# Design review: a minibinder for a tetratricopeptide repeat protein

The target was a tetratricopeptide repeat protein from the Bacteroidota/Chlorobiota group.

Target sequence: MQNTRLEQLKQYLLNEPDDSFLKYAIATEYIKLDQLDEALNYFTELVTTDENYVGTYYHLGKLYEKLSKKDDAEATYKKGLMIARKAGKMHAAAELQQALNSVLGLDYEDD

Starting binder: MSEREEGEEALEEARELAEELARELGEDPDQIYHVAVLRGQVRQSGVKDPELERMVEELAERV

Co-folded model of the target and the binder:
Amino acid sequence: MQNTRLEQLKQYLLNEPDDSFLKYAIATEYIKLDQLDEALNYFTELVTTDENYVGTYYHLGKLYEKLSKKDDAEATYKKGLMIARKAGKMHAAAELQQALNSVLGLDYEDD
Amino acid sequence: MSEREEGEEALEEARELAEELARELGEDPDQIYHVAVLRGQVRQSGVKDPELERMVEELAERV
């Protein structure tokens, strides 16, 4: 268990409680530890506190897939794609589009 | 060794680490954590370096 890494990140977050990147980093650490409910709590809070934090949507969508919640994953990818395009973040938009296509069963490698 | 010289050495070490993380982007499965630690260290340092701060924030956006 990597509890020391989470403790360190949470200490940084205590000092900067509105920092979206720190919430994002903590959530991805929980995914690595297979503590999916905790990861979900941080990602859903992040959507609430900073809807425009693009990094959330790819990982949250993948988390929903891991939880067998494909409808939630699809909705998450669609929302993230809209936000990434509006922000001009084309690399993130491409990743979200690819993830959306995959969850919909539309990802053909030679397309 | 003065406190200014120690601060300058810490900044140079942080810059070298930021450059290493940028070169290895996508190769390190722990890159988000490593960037988060570096970013926390830079923000808590007593020495202001706007270029280093910008580099680290750009890394945070890329991971």
């Amino acid at each position: 268990m990597q509890n020391t890494r989470l403790e360190q990140l949470k200490q940084y977050l205590l000092n900067e409680p509105d920092d979206s990147f720190l919430k994002y980093a903590i959530a991805t650490e929980y995914i690595k530890l297979d503590q999916l409910d905790e990861a979900l709590n941080y990602f859903t809070e992040l959507v609430t506190t900073d809807e425009n934090y693009v990094g959330t949507y790819y990982h949250l969508g993948k988390l929903y897939e891991k939880l067998s919640k494909k409808d939630d994953a699809e909705a998450t990818y669609k929302k993230g794609l809209m936000i990434a395009r509006k922000a001009g973040k084309m690399h993130a938009a491409a990743e979200l589009q690819q993830a959306l296509n995959s969850v919909l069963g539309l990802d053909y490698e030679d397309d | 060794m003065s406190e200014r010289e120690e601060g300058e050495e810490a900044l140079e070490e942080a810059r070298e680490l930021a450059e290493e993380l940028a070169r290895e982007l996508g190769e390190d499965p722990d890159q988000i954590y490593h960037v988060a630690v570096l970013r926390g260290q830079v923000r808590q340092s007593g020495v202001k370096d706007p270029e280093l701060e910008r580099m680290v924030e750009e890394l945070a956006e890329r991971v």

Every structure and binding effect described here was predicted by computation, not measured.

## Tyr33Phe, Gly40Ala and Val47Ile

In the binder's second helix, Tyr33 packed against target Arg5 and Leu9 and hydrogen-bonded to Gln8, while Gly40 grazed target Tyr12. Val47, in a loop, had no steady target contact.

The variant came out ahead in the prediction and became the current lead. Phe33 gave up the hydrogen bond but added packing on target Glu29, Ala40 rested against Tyr12, and Ile47 remained off the interface. Binder Gln44 gained hydrogen bonds to target Asn15 and the Tyr12 backbone. Alanine's methyl group may have seated the helix better, though the mutations were not tested separately.

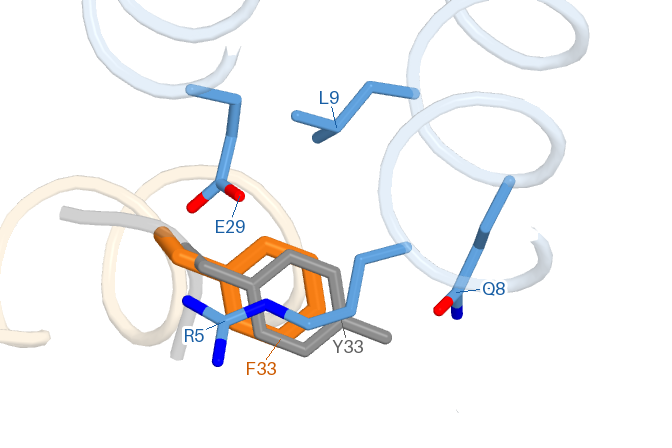
Tyr33Phe, with the old side chain gray, the new one orange, and target Arg5, Gln8, Leu9 and Glu29 blue. Throughout, dashed lines are the polar contacts of just the one model drawn; the discussion ignores those that don't recur across predictions.

## Pro29Glu, Asp30Trp and Gln41Val

In the loop before helix 2, Pro29 hydrogen-bonded through its backbone to target Lys32, and Asp30 formed salt bridges with Arg5 and Lys32. Gln41 brushed target Gln8 and Tyr12.

The prediction put this variant behind. Trp30 packed on Arg5, while Glu29 and Val41 made only glancing contact with the target. A neutral ring was probably a poor exchange for a carboxylate facing positive side chains.

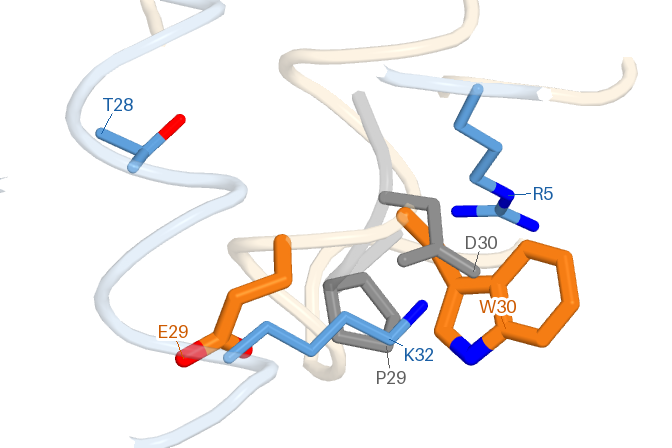
Asp30Trp and Pro29Glu beside target Arg5, Thr28 and Lys32.

## Ala36Pro

Ala36, within helix 2, sat against target Phe21. With proline there, the design came out far behind, and the prediction could not place it reliably on the target. Proline lacks the backbone NH needed for helical hydrogen bonding, so it probably distorted the main binding helix.

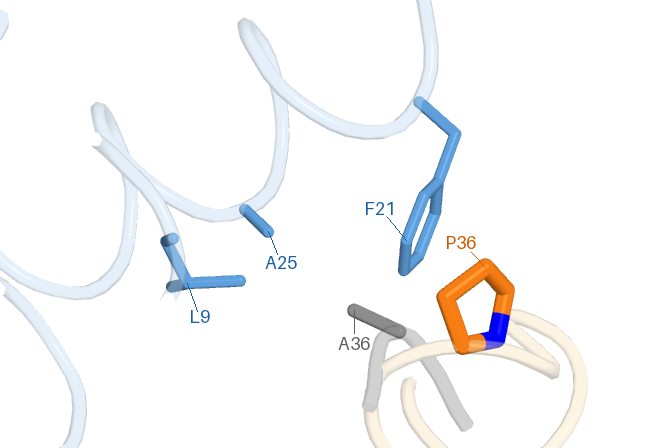
Ala36Pro near target Leu9, Phe21 and Ala25.

## Phe33Trp, Arg43Tyr and Ala60Glu

Phe33 lay against target Arg5, Leu9 and Glu29, and Arg43 paired with target Glu16 and Asp19. Ala60, in helix 3, touched target Phe21.

Together the mutations fell far behind in the prediction. Trp33 hydrogen-bonded to Gln8 and Glu60 still touched Phe21, but Tyr43 had no lasting contact. Binder Ala36 also lost Phe21, and Gln44 lost Tyr12. Removing the positive charge from an acidic patch was one plausible cause, and added bulk at 33 another.

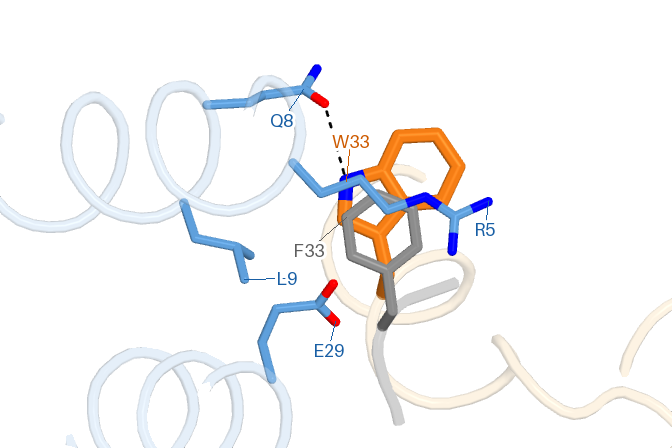
Phe33Trp among target Arg5, Gln8, Leu9 and Glu29.

## Glu6Arg, Gln31Pro and Gln41Met

Neither Glu6 in helix 1 nor Gln31 at the start of helix 2 contacted the target steadily. Gln41 skimmed target Gln8 and Tyr12.

This set came out ahead in the prediction and was carried forward. Arg6 and Pro31 stayed off the target, Met41 only grazed Tyr12, and binder Pro29 lost its hydrogen bond to target Lys32, so the contacts did not explain the gain. Proline suits a helix's first turn and may have steadied the fold.

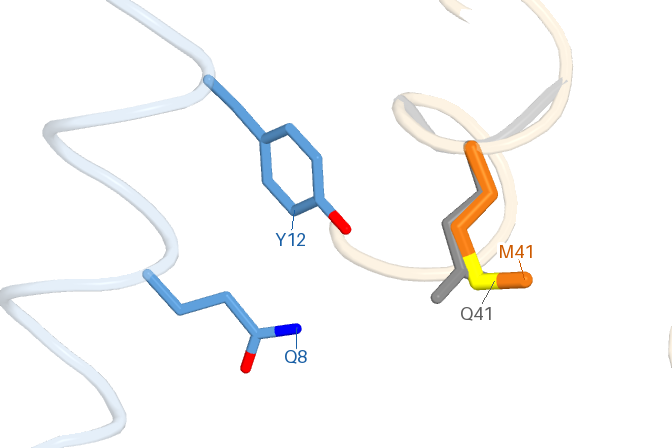
Gln41Met beside target Gln8 and Tyr12.

## Gln44Arg

Gln44, in helix 2, packed on target Tyr12, Asn15 and Glu16 and hydrogen-bonded to each, reaching Tyr12 through its backbone.

Arginine left the design behind the current lead in the prediction. It found no stable partner, even with Glu16 nearby. The site apparently suited glutamine's shorter amide, which both donates and accepts hydrogen bonds.

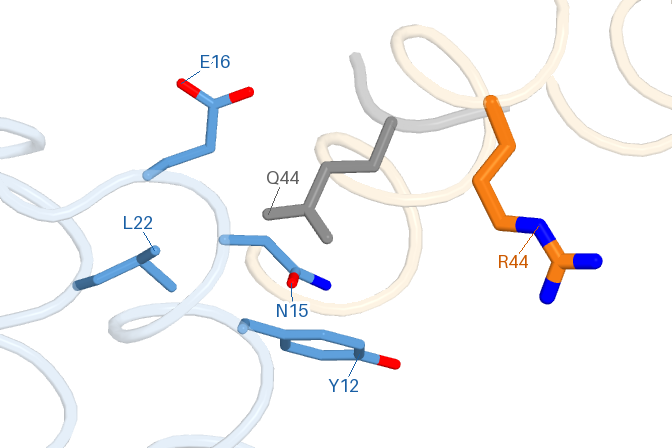
Gln44Arg with target Tyr12, Asn15, Glu16 and Leu22.

## His34Leu

His34, in helix 2, made only marginal contact with target Arg5. In the prediction, the leucine variant came out far behind. Leu34 had no steady target contact, and binder Asp30 now sat near the like charge of target Glu29. That repulsion may have contributed, but the contacts hardly accounted for so large a drop.

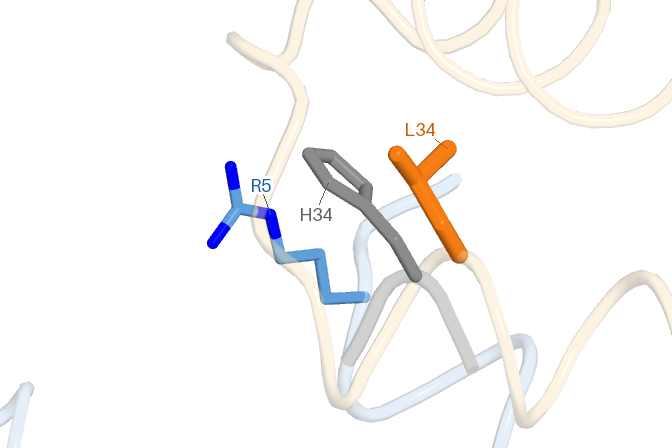
His34Leu near target Arg5.

## Asp30Ile, Val35Met and Arg39Lys

Asp30 paired with target Arg5 and Lys32. Val35 and Arg39 both packed on target Phe21, and Arg39 also formed a salt bridge with Asp19.

The combination landed far behind in the prediction, with no dependable binding position. Isoleucine removed a complementary charge, methionine lengthened a packing side chain, and lysine lacked arginine's flat guanidinium group. Any of these could have been responsible.

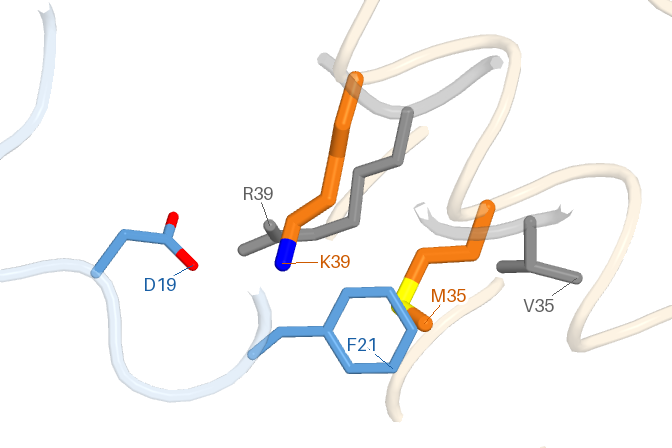
Arg39Lys and Val35Met, laid onto the lead's pose, with target Asp19 and Phe21.

## Phe33Tyr, Ala40Gly and Met41Gln

These mutations restored starting residues. In the current lead, Phe33 packed on target Arg5, Leu9 and Glu29, Ala40 rested on Tyr12, and Met41 brushed it.

The reversion came out behind in the prediction. Tyr33 recovered its hydrogen bond to Gln8, but Gly40 and Gln41 scarcely reached Tyr12, and binder Gln44 lost its bonds to Asn15 and the Tyr12 backbone. Those bonds had earlier coexisted with Gln41, which suggested that Phe33, Ala40 or both supported them.

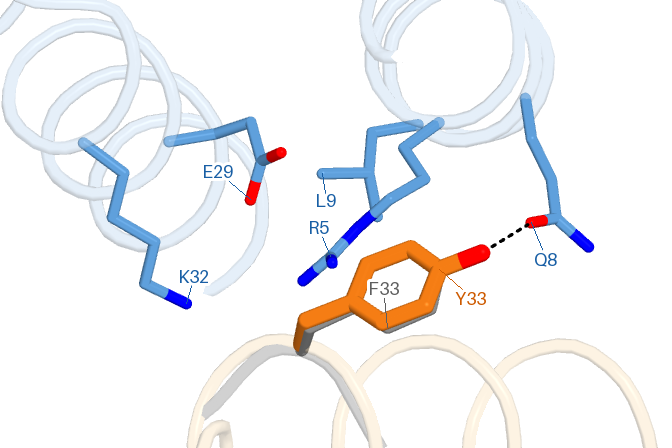
Phe33Tyr with target Arg5, Gln8, Leu9, Glu29 and Lys32.

## Ile32Phe, Phe33Glu and Arg43Gln

Ile32, early in helix 2, nestled against target Tyr24, Ala25 and Thr28. Phe33 covered target Arg5, Leu9 and Glu29, and Arg43 bridged to Glu16 and Asp19.

The prediction placed the variant far behind and gave no trustworthy complex. Possible causes included crowding at 32, an acid placed beside target Leu9 and Glu29, and the lost charge at 43.

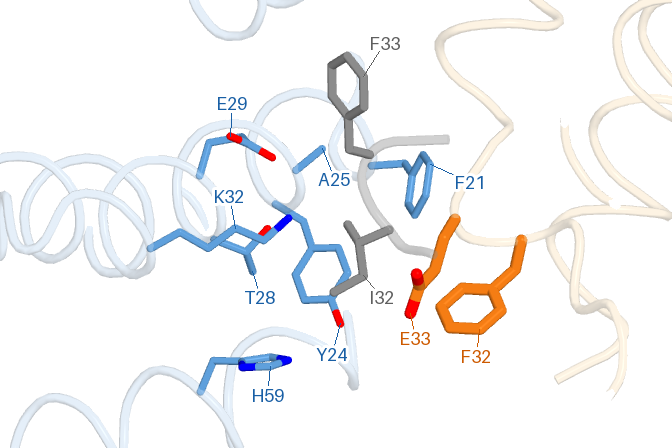
Phe33Glu and Ile32Phe, laid onto the lead's pose, with target residues including Tyr24, Ala25, Thr28 and Glu29.

## Phe33Asn

Phe33, packed on target Arg5, Leu9 and Glu29, was mutated alone. The result came out far behind in the prediction. Asn33 touched Arg5 and hydrogen-bonded to Glu29 but lost Leu9. Binder Ile32 lost target Thr28, and binder Glu61 lost its salt bridge to target Lys89. A small polar group apparently could not replace the ring's nonpolar surface.

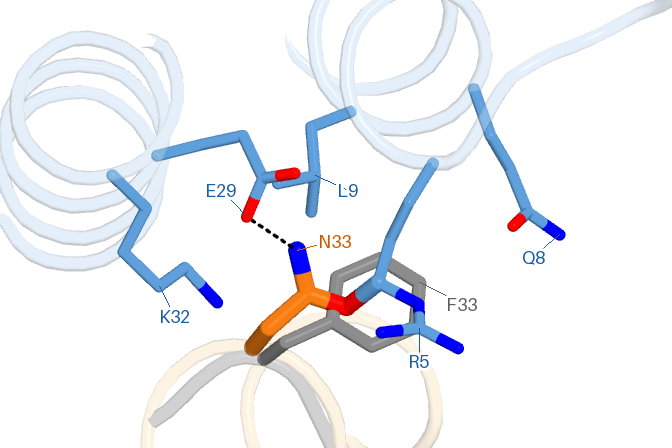
Phe33Asn among target Arg5, Gln8, Leu9, Glu29 and Lys32.

## Gln44Lys

This mutation replaced the amide bonded to target Asn15, Glu16 and the Tyr12 backbone. Lysine came out behind glutamine in the prediction. Lys44 held no steady contact, binder Arg43 lost target Asp19, and Ala36 lost target Phe21. As with arginine, a long cation seemed unable to reproduce the amide's hydrogen bonds.

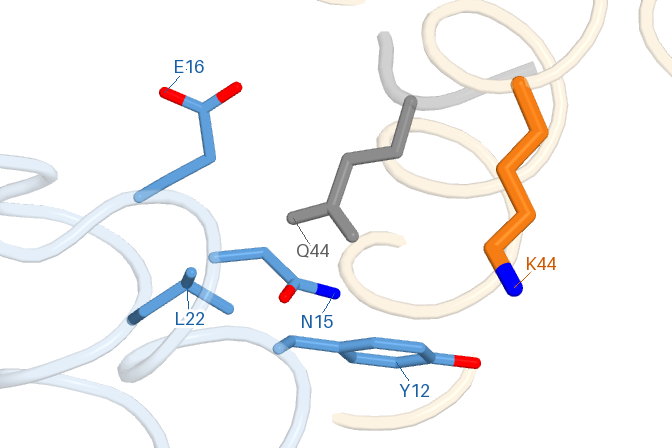
Gln44Lys with target Tyr12, Asn15, Glu16 and Leu22.

## Ala10Ile

Ala10, in helix 1, had no steady target contact. Isoleucine came out ahead in the prediction, and this variant became the current lead. Ile10 did not engage the target either, so the contacts offered no explanation. The larger side chain may have improved packing within the binder.

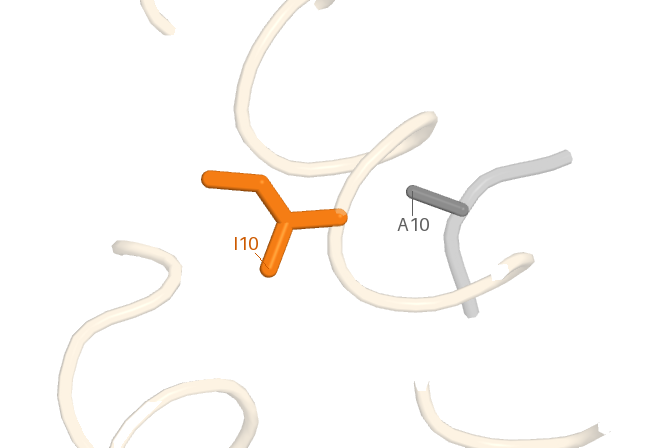
Ala10Ile, with no target residue close enough to be drawn.

## Val37Ile, Ala60Ile and Glu61Gly

Val37, in helix 2, lightly touched target Gln8, Leu9 and Tyr12. In helix 3, Ala60 packed on target Phe21 and Glu61 paired with Lys89.

This variant ended far behind in the prediction. Ile37 packed on Tyr12 and Ile60 on Phe21, but Gly61 lost the salt bridge, and binder Gln44 lost its bonds to Asn15 and the Tyr12 backbone. A new salt bridge from binder Glu27 to target Arg5 did not compensate. Added bulk may have displaced helix 2, or glycine may have loosened helix 3.

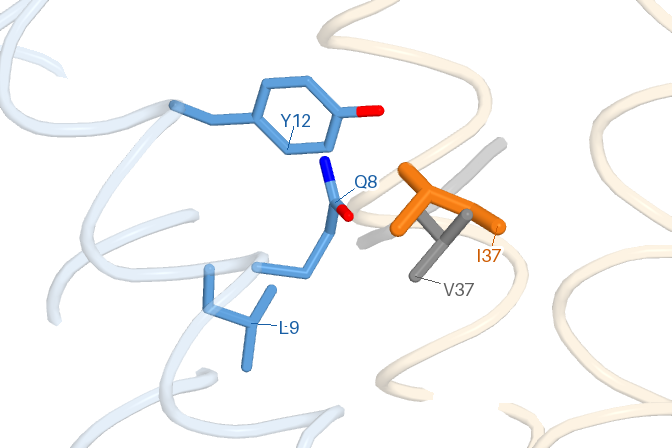
Val37Ile beside target Gln8, Leu9 and Tyr12.

## Phe33Val

In the current lead, Phe33 packed on target Arg5 and Leu9. The prediction had valine coming out behind. Val33 touched Arg5 and Glu29 but not Leu9, which binder Val37 now contacted. Binder Asp30 lost its salt bridge to Arg5 and sat close to the acidic Glu29. Valine was probably too short to fill the ring's space.

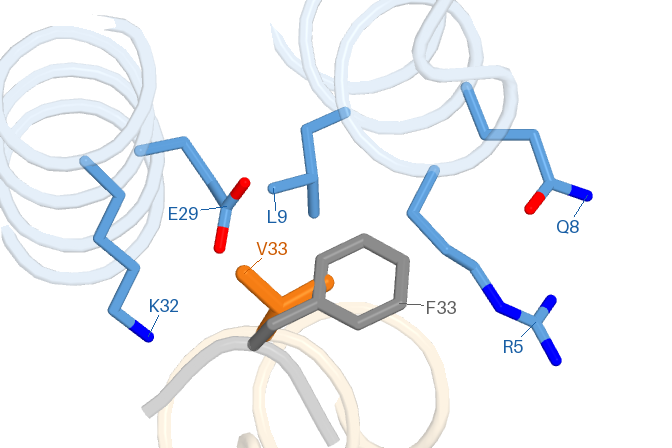
Phe33Val with target Arg5, Gln8, Leu9, Glu29 and Lys32.

## Phe33Leu, Gln44Leu and Val63Gln

Phe33 rested on target Arg5 and Leu9, and Gln44 bonded to Tyr12, Asn15 and Glu16. The C-terminal Val63 packed on target Phe21 and made a backbone hydrogen bond to Tyr24.

The variant came out far behind in the prediction, its placement uncertain. Leucine could not form Gln44's side-chain hydrogen bonds, and weaker nonpolar packing at 33 and 63 may have added to the loss.

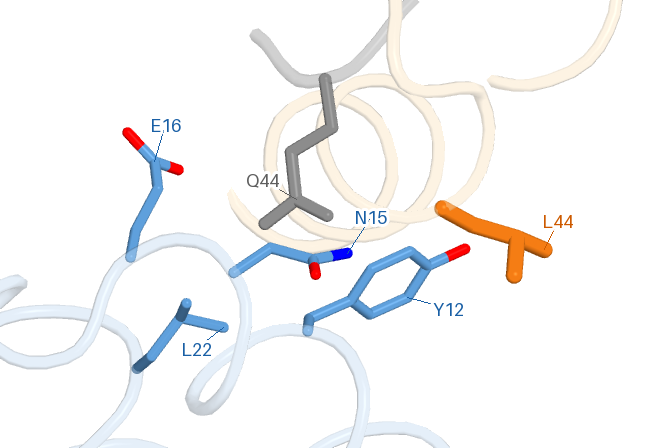
Gln44Leu, laid onto the lead's pose, with target Tyr12, Asn15, Glu16 and Leu22.

## Phe33Ile, Arg39Phe and Arg43Gln

Phe33 packed on target Arg5 and Leu9. Arg39 contacted target Phe21 and Asp19, and Arg43 paired with Glu16 and Asp19.

These mutations left the design far behind in the prediction, without a credible docked structure. Losing both arginines probably left the acidic patch unpartnered, though the ring at 33 was removed too.

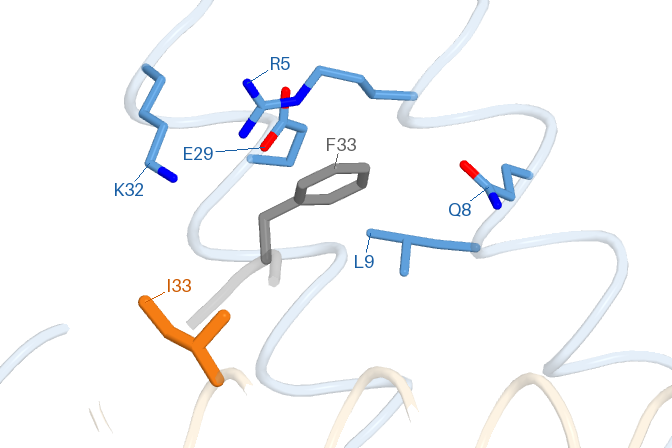
Phe33Ile, laid onto the lead's pose, with target Arg5, Gln8, Leu9, Glu29 and Lys32.

## Ala40Leu, Ala60Val and Glu61Asp

Ala40 sat against target Tyr12 and Ala60 against Phe21, while Glu61 paired with target Lys89.

In the prediction this combination came out far behind. Each new residue kept its partner, but the binder shifted on the target, and Gln44 lost Tyr12 and its hydrogen bond to Asn15. Leucine may have wedged the helix away where alanine had fitted closely, although its effect was not isolated.

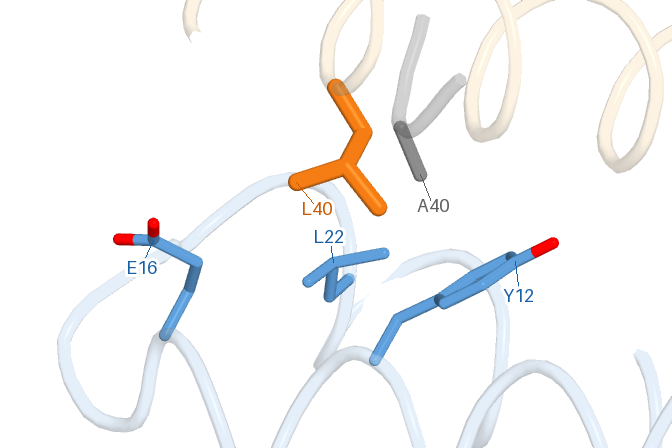
Ala40Leu near target Tyr12, Glu16 and Leu22.

## Ile32Thr, Phe33Leu and Arg43Lys

Ile32 packed on target Tyr24, Ala25 and Thr28, and Phe33 on Arg5 and Leu9. Arg43 formed salt bridges with target Glu16 and Asp19.

The variant came out far behind, and the prediction settled on no reliable binding mode. Smaller side chains at 32 and 33 probably reduced packing, and lysine may have spanned the acidic residues less well than arginine.

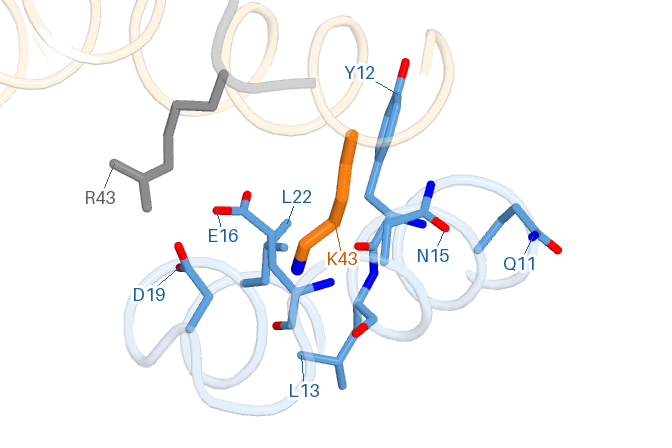
Arg43Lys, laid onto the lead's pose, with target residues including Tyr12, Glu16 and Asp19.

## The final design

The best design was the Ala10Ile variant, which also carried Glu6Arg, Gln31Pro, Tyr33Phe, Gly40Ala, Gln41Met and Val47Ile. It came out far ahead of the starting binder in the prediction, with a confidently modelled interface.

Final binder: MSERERGEEILEEARELAEELARELGEDPDPIFHVAVLRAMVRQSGIKDPELERMVEELAERV

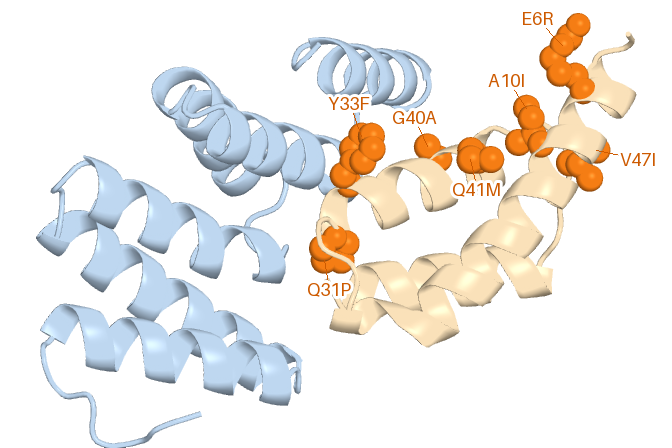
The final complex, with the target pale blue, the binder pale orange, and side chains that differ from the start as orange spheres.

## What the predictions favored on this target

Binder helix 2 carried most of the interface. The predictions favored phenylalanine at 33, against target Arg5 and Leu9, and glutamine at 44, bonded to target Tyr12, Asn15 and Glu16. Single mutations supported both choices.

The remaining contact preferences rested mainly on modelled structures and combined mutations. Binder Ile32 supplied nonpolar packing on target Tyr24, Ala25 and Thr28, while Val35, Ala36, Ala60 and Val63 gathered around target Phe21. Alanine at 40 suited target Tyr12, and variants with glycine or leucine there fell behind. The best design also matched charges: binder Asp30 to target Arg5 and Lys32, Arg39 to Asp19, Arg43 to Glu16 and Asp19, and Glu61 to Lys89.

The predictions disfavored proline at 36, a small side chain at 33, a long cation at 44 and leucine at 34. Every variant that replaced Asp30, Arg39 or Arg43, or enlarged Ala60, also fell behind, always alongside other mutations. Positions off the interface deserved attention too, since isoleucine at 10 improved predicted binding without any steady target contact.